Side-chain changes in a nanobody against an Elusimicrobiota protein

The target was a pyridoxamine 5'-phosphate oxidase N-terminal domain-containing protein from unclassified Elusimicrobiota, or possibly one domain of it, with this sequence: MEKSAILKEAWARLQGPGVFTTVDQAGNPNSVYVLGMKLLADGRIAVMDNYFSKTRANIKNGSRGSFLFLTGPHEPYQAKGPLAYLESGPEYEELKASVPERFPRLAAVLLTVEELYSGARKLV

The binder was a nanobody of 115 residues, which started as: EVQLVESGGGLVQAGESLRLSCAASGSSSFFFEMGWYRQPPGKQREGVAAIEFFGGTTYAESVKGRFAISKANAKNTVYLQMNSLRPEDTAVYYCKVERMKGDYWGQGTQVTVSS

This is the structural model for those sequences.
Amino acid sequence: MEKSAILKEAWARLQGPGVFTTVDQAGNPNSVYVLGMKLLADGRIAVMDNYFSKTRANIKNGSRGSFLFLTGPHEPYQAKGPLAYLESGPEYEELKASVPERFPRLAAVLLTVEELYSGARKLV
Amino acid sequence: EVQLVESGGGLVQAGESLRLSCAASGSSSFFFEMGWYRQPPGKQREGVAAIEFFGGTTYAESVKGRFAISKANAKNTVYLQMNSLRPEDTAVYYCKVERMKGDYWGQGTQVTVSS
């Protein structure tokens, strides 16, 4: 099963917030919970920057990312890859449209999924 | 989609308490916010209380100190504890949840407070 098909099936069962992790240039990790998130048709994961601080700094300094999420019935998944920080454009607008207007909705962070895991097992 | 079932309404005397419940069922999902609105007889629907996913609460000024919103994440349920009820609290109370795909509303539960 291809990586994008596995991710799409898992995303349909997503439960609760995701955990988004970045690192600074010294290797210090920072993790945040994310509620504003979407799987794009091209297989990238979009997360909304509403209130990032250290995470935003890490992204702007070139951090790669990890997005950890749970599905029913309690299956964990982790997607890893490079990040892009978009304050405009069609991917940003697509995510923004699904996040309530009362949030700042500053940017879409796009994770290109190079690796996908379930627990310790690399899936593709 | 999400289905919302309110319960706990009824007829009470002024000064008494009620606890409303709203259970969310349907697709697996999480909510940005859950809350309560009410529509008094002959008036427009108004916000009462809301609770964000991570616990932040807001209240209408008219209910502060008397009403308390809470949730049970394991049950996908939001509660409204209504203390020191007054006749002006008489209304149909509606549960609302806010998620990525928009807002969902319950069908409402009647609360009547007699003097």

The site lay mostly on target loops, comprising Leu14 to Pro17, Leu35, Gly36, Val99, Pro100, Arg102 and Phe103. Strands contributed Tyr33, Met37 and Lys38, and helical structure contributed Leu95 and Ser98. Numbering ran sequentially along each chain, without an antibody scheme.

Each candidate was built on the best design so far, called the template. All structures, and all verdicts on whether a change helped binding, hurt it or left it alone, came from computation and not from measurement.

The first candidate changed binder Glu33 to Asp in CDR1, the first binding loop. The glutamate had formed a salt bridge with target Arg102. The candidate was predicted to bind far worse, and no reliable bound arrangement emerged. Aspartate kept the charge but was one carbon shorter, which may have placed that charge badly.

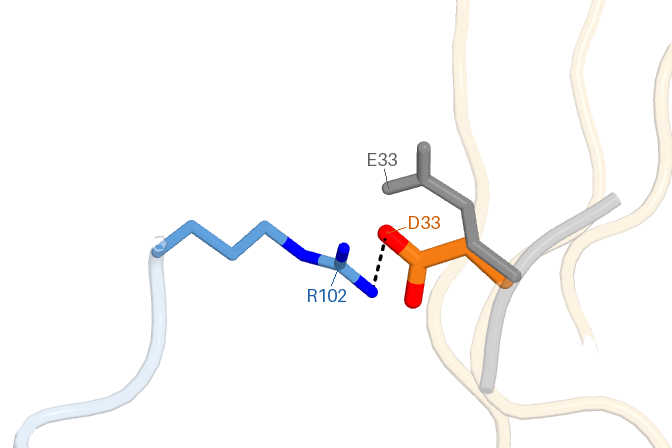
Binder Glu33 to Asp beside target Arg102, with the old side chain gray, the new one orange and target residues blue. Throughout, dashed lines are the polar contacts of just the one model drawn; the text follows the consensus of the predictions, so the two can differ.

Next, binder Phe31 went to Tyr, at a CDR1 position with no steady target contact. This was predicted to be helpful, and the candidate became the template. The tyrosine only grazed target Leu35, too little to explain the gain clearly.

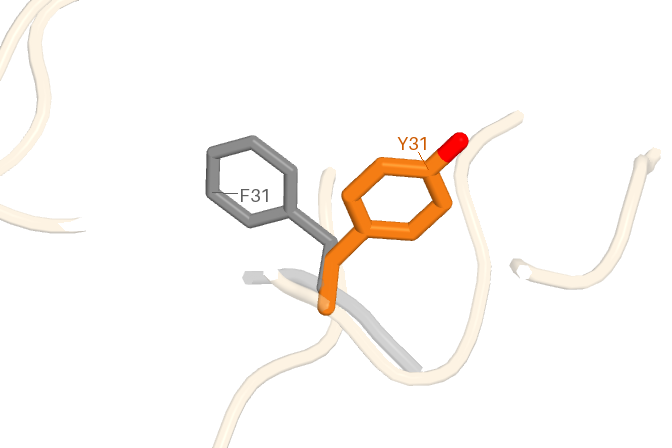
Binder Phe31 to Tyr, with no target residue near enough to draw.

Binder Phe30 to Tyr and Phe53 to Tyr came together. Phe30 had rested against target Leu14, Gly16, Leu35 and Met37, and Phe53, in CDR2, against target Pro17 and Leu35. The candidate was predicted to bind better, and both changes were kept. Each tyrosine retained the same partners. Perhaps a hydroxyl suited a partly exposed edge, but neither change could be credited alone.

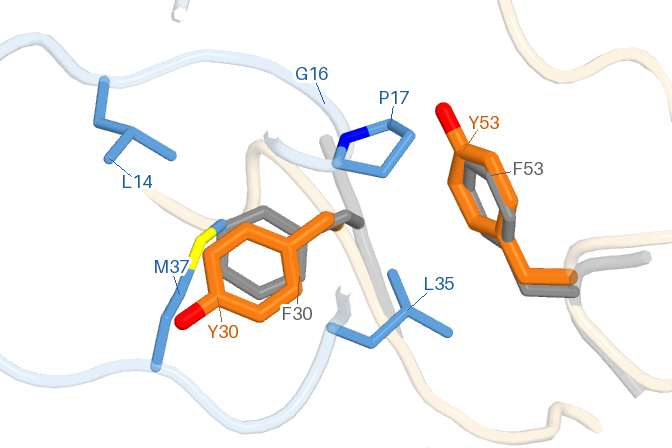
Binder Phe30 to Tyr and Phe53 to Tyr among target Leu14, Gly16, Pro17, Leu35 and Met37.

Another pair was binder Ser29 to Ile and Phe54 to Val. The serine had brushed target Leu14, Gln15 and Gly16, while the CDR2 ring had lain against target Pro17, Tyr33 and Leu35. Together they were predicted to be very damaging, and the nanobody could not be placed with confidence. Valine probably covered too little of that hydrophobic patch, though the isoleucine may have contributed.

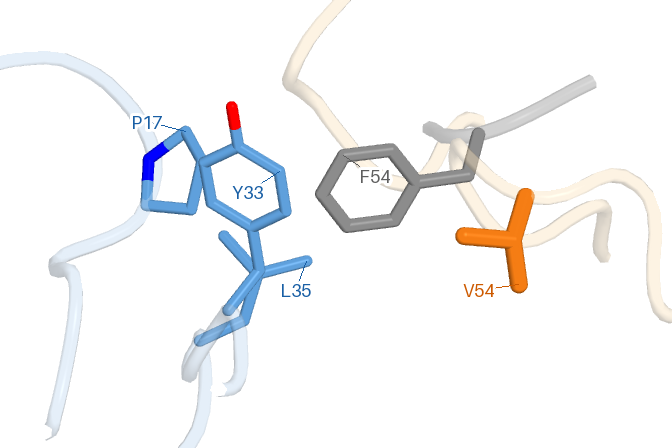
Binder Phe54 to Val facing target Pro17, Tyr33 and Leu35.

Binder Ser29 to Glu was then combined with Arg99 to Gly in CDR3. Both old residues had made only light contacts, the serine with target Leu14 to Gly16 and the arginine with target Ser98. Predicted binding was worse. Glu29 kept those light contacts, Gly99 had no steady partner, and binder Met100 traded target Val99 for Met37. A flexible glycine might have loosened CDR3, although its effect was not isolated.

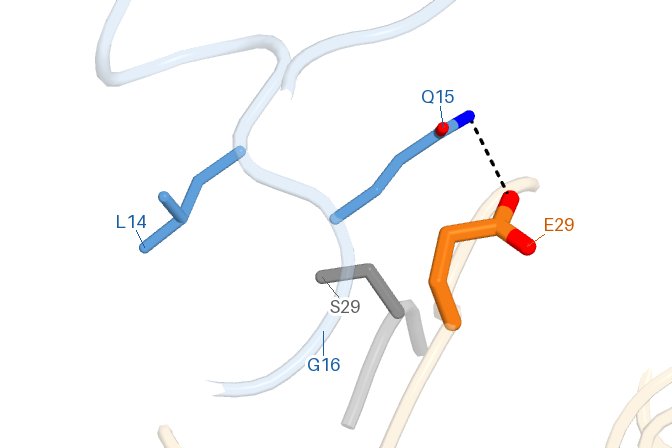
Binder Ser29 to Glu near target Leu14, Gln15 and Gly16.

Binder Phe32 to Trp altered a CDR1 ring that had nestled among target Leu35, Gly36, Pro100 and Phe103. The change was predicted to be harmful. Tryptophan kept these partners and added target Val99, but binder Glu52 lost its salt bridge to target Arg102, and binder Met100 lost its packing against target Gly36 and Val99. The larger ring seemed to gain contact at its neighbors' expense.

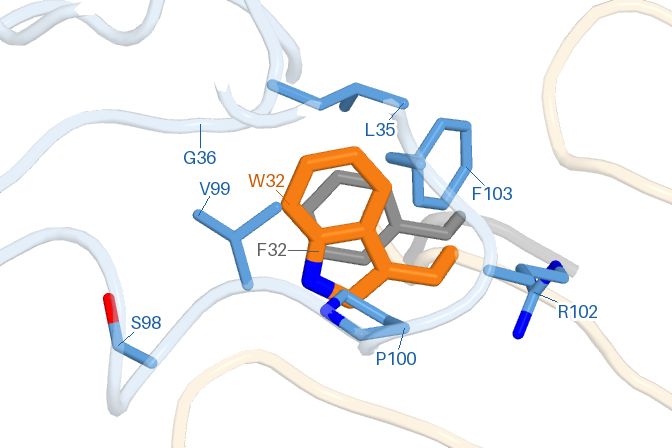
Binder Phe32 to Trp among target Leu35, Gly36, Val99, Pro100, Arg102 and Phe103.

In CDR2, binder Gly56, which had no steady target contact, went to Pro. This was predicted to be tolerated, with binding about the same, and the template stayed. Proline also lacked a steady partner, which probably explained the tolerance, although a hydrogen bond appeared between binder Ser29 and target Gln15.

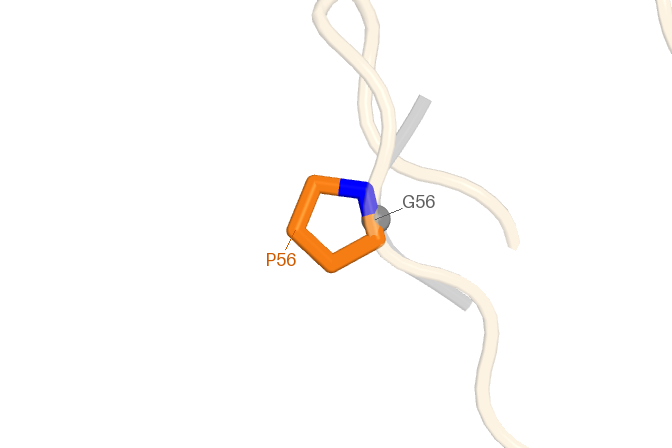
Binder Gly56 to Pro, with no target residue near enough to draw.

The next candidate carried binder Tyr30 to Asn and Glu33 to Gln. The tyrosine had covered target Leu14, Gly16, Leu35 and Met37, and the glutamate had paired with target Arg102. The combination was predicted to be advantageous and became the template. Yet Asn30 only skimmed target Leu14, Gly16 and Met37, and Gln33 scarcely reached Arg102, so these contacts did not explain the gain. With binder Glu52 and Glu98 also serving that arginine, a third acid may have been dispensable. If so, the earlier aspartate had suffered from something beyond a missing salt bridge.

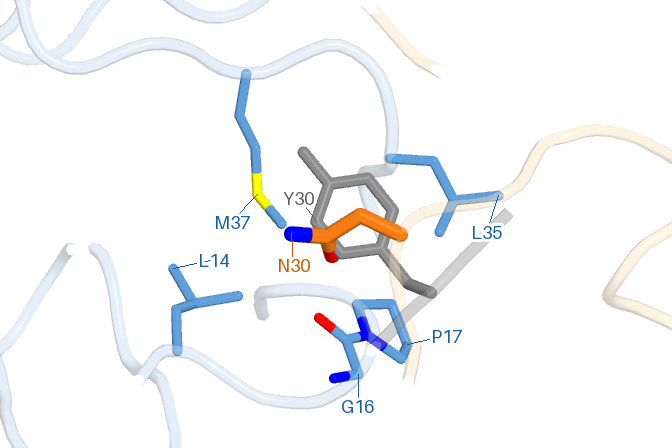
Binder Tyr30 to Asn beside target Leu14, Gly16, Pro17, Leu35 and Met37.

On this template, binder Asn30 to Glu accompanied Phe32 to Ile. The asparagine had lightly met target Leu14, Gly16 and Met37, and the ring had spanned target Leu35, Gly36, Pro100 and Phe103. Far worse binding was predicted. Glu30 just reached target Gln15, and Ile32 held only Pro100 and Phe103. Binder Gln33 also replaced Glu98 in packing against target Arg102. Isoleucine was plausibly too small to span both loops, though the new charge could have mattered too.

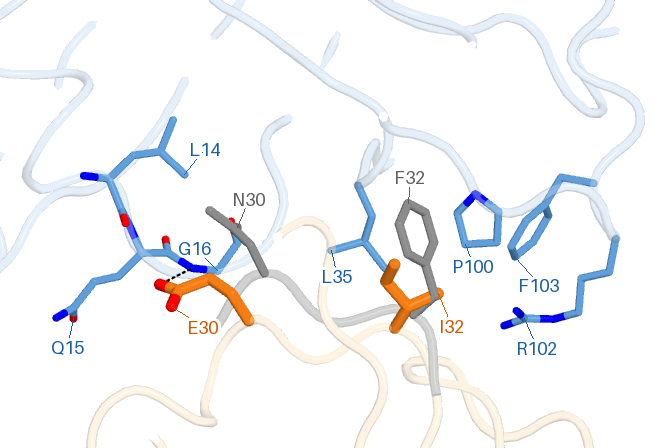
Binder Phe32 to Ile and Asn30 to Glu near target Leu14 to Gly16, Leu35, Pro100 and Phe103.

Binder Glu98 to Asp changed a CDR3 residue that had lain against target Pro100 and Arg102 and formed a salt bridge with the latter. This candidate was predicted to bind worse. Aspartate kept the bridge and the Pro100 contact, but packing against the arginine passed to binder Gln33. The length of glutamate thus appeared to matter, even with charge preserved.

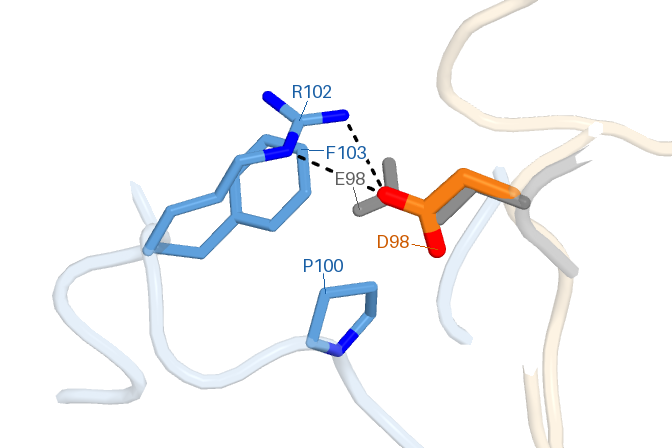
Binder Glu98 to Asp beside target Pro100, Arg102 and Phe103.

Binder Ser28 to Asp was tried with Phe32 to Arg, both in CDR1. The serine had grazed target Leu14, and the ring had sat among target Leu35, Gly36, Pro100 and Phe103. The pair was predicted to be severely harmful and gave no trustworthy complex. Putting a charge into a nonpolar patch near target Arg102 was a likely cause, though the aspartate could not be excluded.

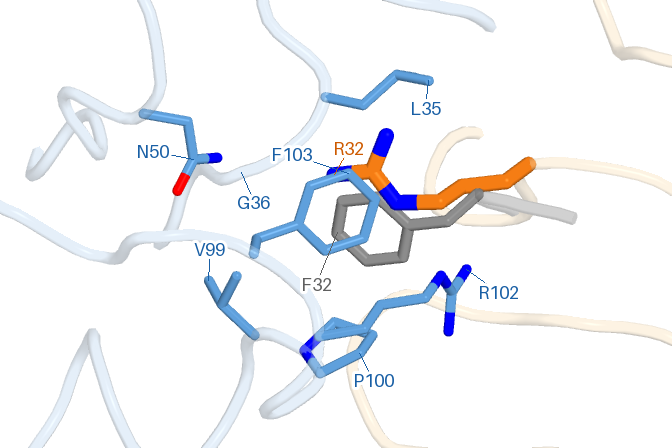
Binder Phe32 to Arg among target Leu35, Gly36, Pro100, Arg102 and Phe103.

Binder Arg99, in faint contact with target Ser98, then went to Leu. The change was predicted to be damaging. Leucine kept that faint contact, but neighboring binder Glu98 stopped packing against target Arg102. The binder's arginine may therefore have helped to position CDR3.

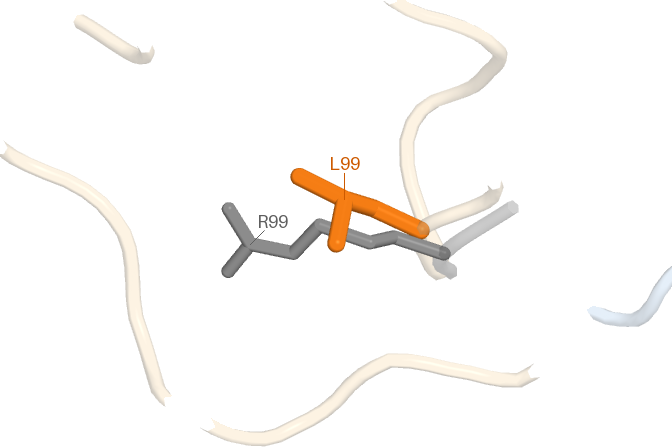
Binder Arg99 to Leu, with no target residue near enough to draw.

Binder Tyr53 to Lys was paired with Arg99 to Ile. The tyrosine had leaned on target Pro17 and Leu35, and the arginine had brushed target Ser98. The candidate was predicted to bind far worse. Lys53 retained only Leu35, Ile99 had no steady contact, and binder Gln33 again took over from Glu98 in packing against target Arg102. Both the missing ring and a disturbed CDR3 could have contributed.

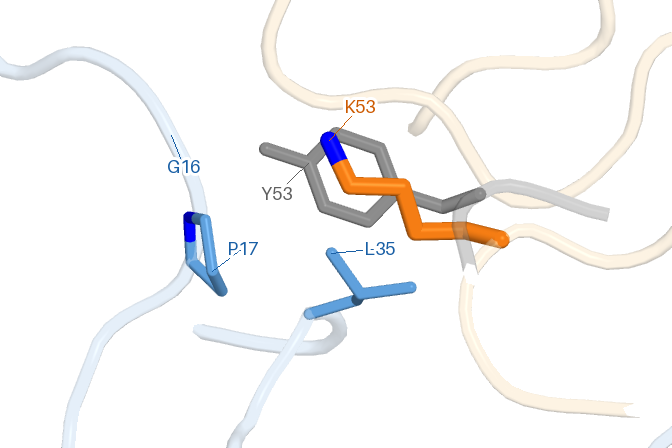
Binder Tyr53 to Lys near target Gly16, Pro17 and Leu35.

Within CDR3, binder Glu98 to Phe came with Lys101 to Arg. The glutamate had engaged target Pro100 and Arg102, whereas the lysine had hardly reached target Ser98. These changes were predicted to be very damaging, leaving no dependable model of the complex. Phenylalanine could not form the salt bridge, which seemed the likelier cause, but neither change was tested alone.

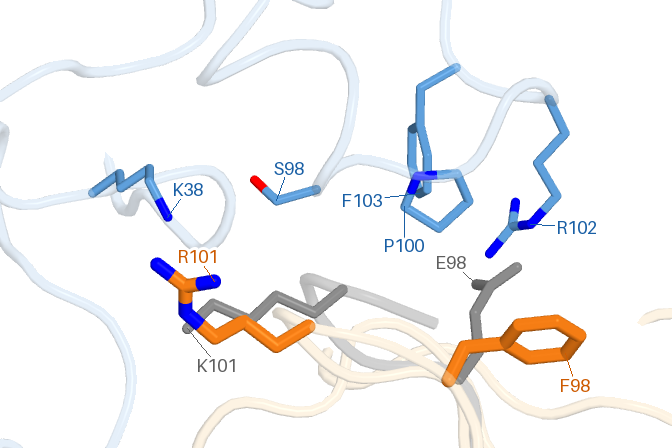
Binder Glu98 to Phe and Lys101 to Arg near target Lys38, Ser98, Pro100, Arg102 and Phe103.

Binder Phe32 to Tyr added a hydroxyl to the ring lying among target Leu35, Gly36, Pro100 and Phe103. Worse binding was predicted. All four contacts survived, but binder Ser29 lost a hydrogen bond to the backbone of target Gly16, binder Glu98 lost its packing against target Arg102, and binder Met100 shifted from target Gly36 to Met37. This patch apparently could not take the polar group without rearrangement.

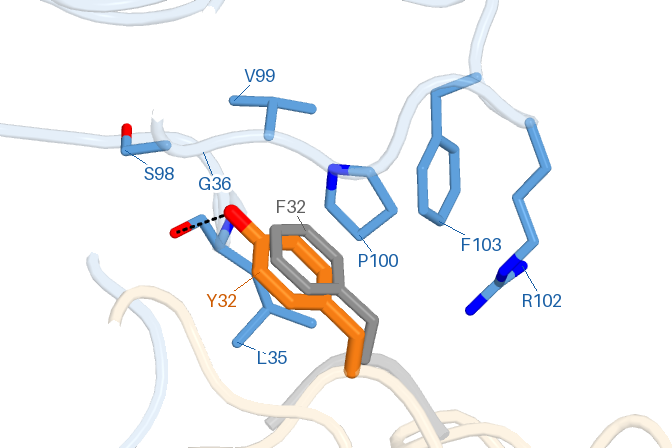
Binder Phe32 to Tyr among target Leu35, Gly36, Pro100, Arg102 and Phe103.

Binder Phe54, which had covered target Pro17, Tyr33 and Leu35, next went to Ile. This was predicted to be harmful. Isoleucine met the same three residues, but the hydrogen bond from binder Ser29 to target Gly16 disappeared. A flat ring probably fitted better than a branched chain, consistent with the valine candidate.

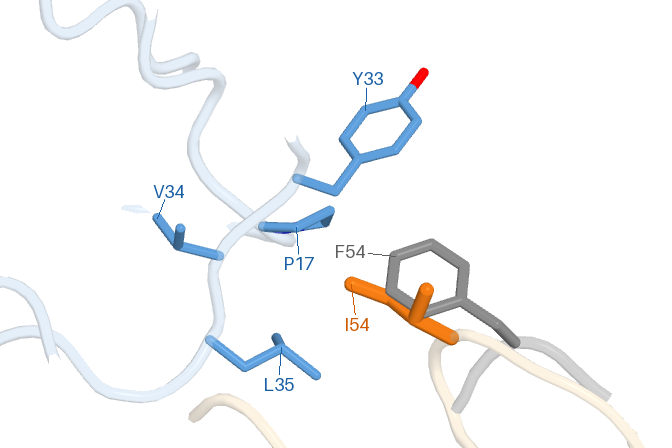
Binder Phe54 to Ile facing target Pro17, Tyr33, Val34 and Leu35.

Binder Ser29 to His replaced the residue hydrogen-bonded to the backbone of target Gly16. The change was predicted to be harmless but offered no clear gain, so the template stayed. Histidine merely brushed target Gln15, suggesting that the hydrogen bond was not essential.

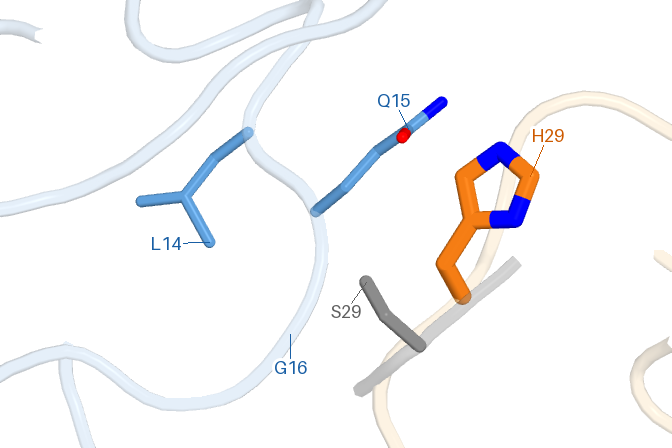
Binder Ser29 to His near target Leu14, Gln15 and Gly16.

Binder Met100 to Thr altered a CDR3 side chain that had stretched across target Gly36, Ser98 and Val99. The candidate was predicted to bind worse. Threonine only grazed Ser98, and the binder also lost its Ser29 hydrogen bond and the packing of Glu98 against target Arg102. The short, polar side chain presumably lacked methionine's reach.

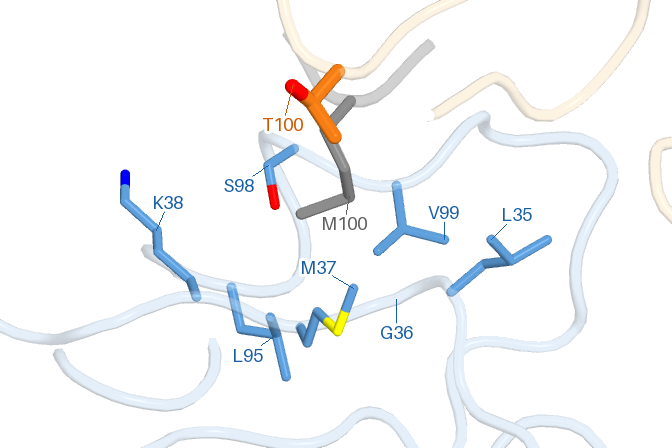
Binder Met100 to Thr among target Gly36, Met37, Leu95, Ser98 and Val99.

The best design overall was the template carrying Phe30 to Asn (by way of Tyr), Phe31 to Tyr, Glu33 to Gln and Phe53 to Tyr. It was predicted to bind far better than the start, with moderate confidence in the modelled interface. Its sequence was: EVQLVESGGGLVQAGESLRLSCAASGSSSNYFQMGWYRQPPGKQREGVAAIEYFGGTTYAESVKGRFAISKANAKNTVYLQMNSLRPEDTAVYYCKVERMKGDYWGQGTQVTVSS

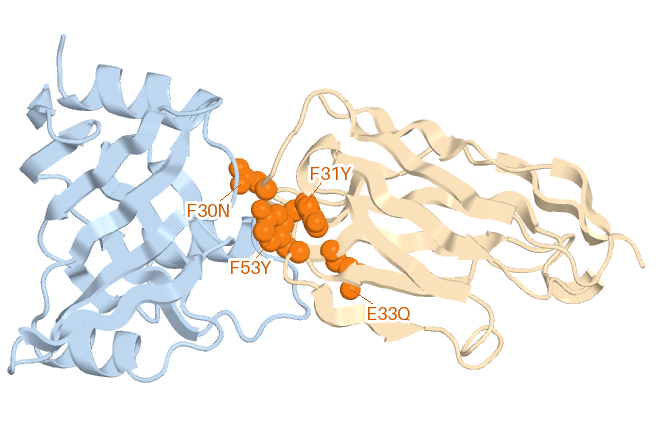
The final complex, with the target pale blue, the binder pale orange and side chains differing from the start as orange spheres.

Taken together, the predictions favored a hydrophobic core with acids beside it. Binder position 32 called for phenylalanine between target Leu35, Gly36, Pro100 and Phe103. Aromatic binder Tyr53 and Phe54 suited the surface around target Pro17 and Leu35, and long, nonpolar binder Met100 suited target Gly36, Ser98 and Val99. Binder Glu52 and Glu98 paired with target Arg102, with the full length of glutamate preferred at 98. Around this core, the predictions favored binder Tyr31, Arg99 and the combination of Asn30 with Gln33, and they tolerated His29 and Pro56. They argued against enlarging or polarizing the ring at 32, removing the rings at 32, 53 or 54, using aspartate at 33 or 98, and shortening the side chain at 100.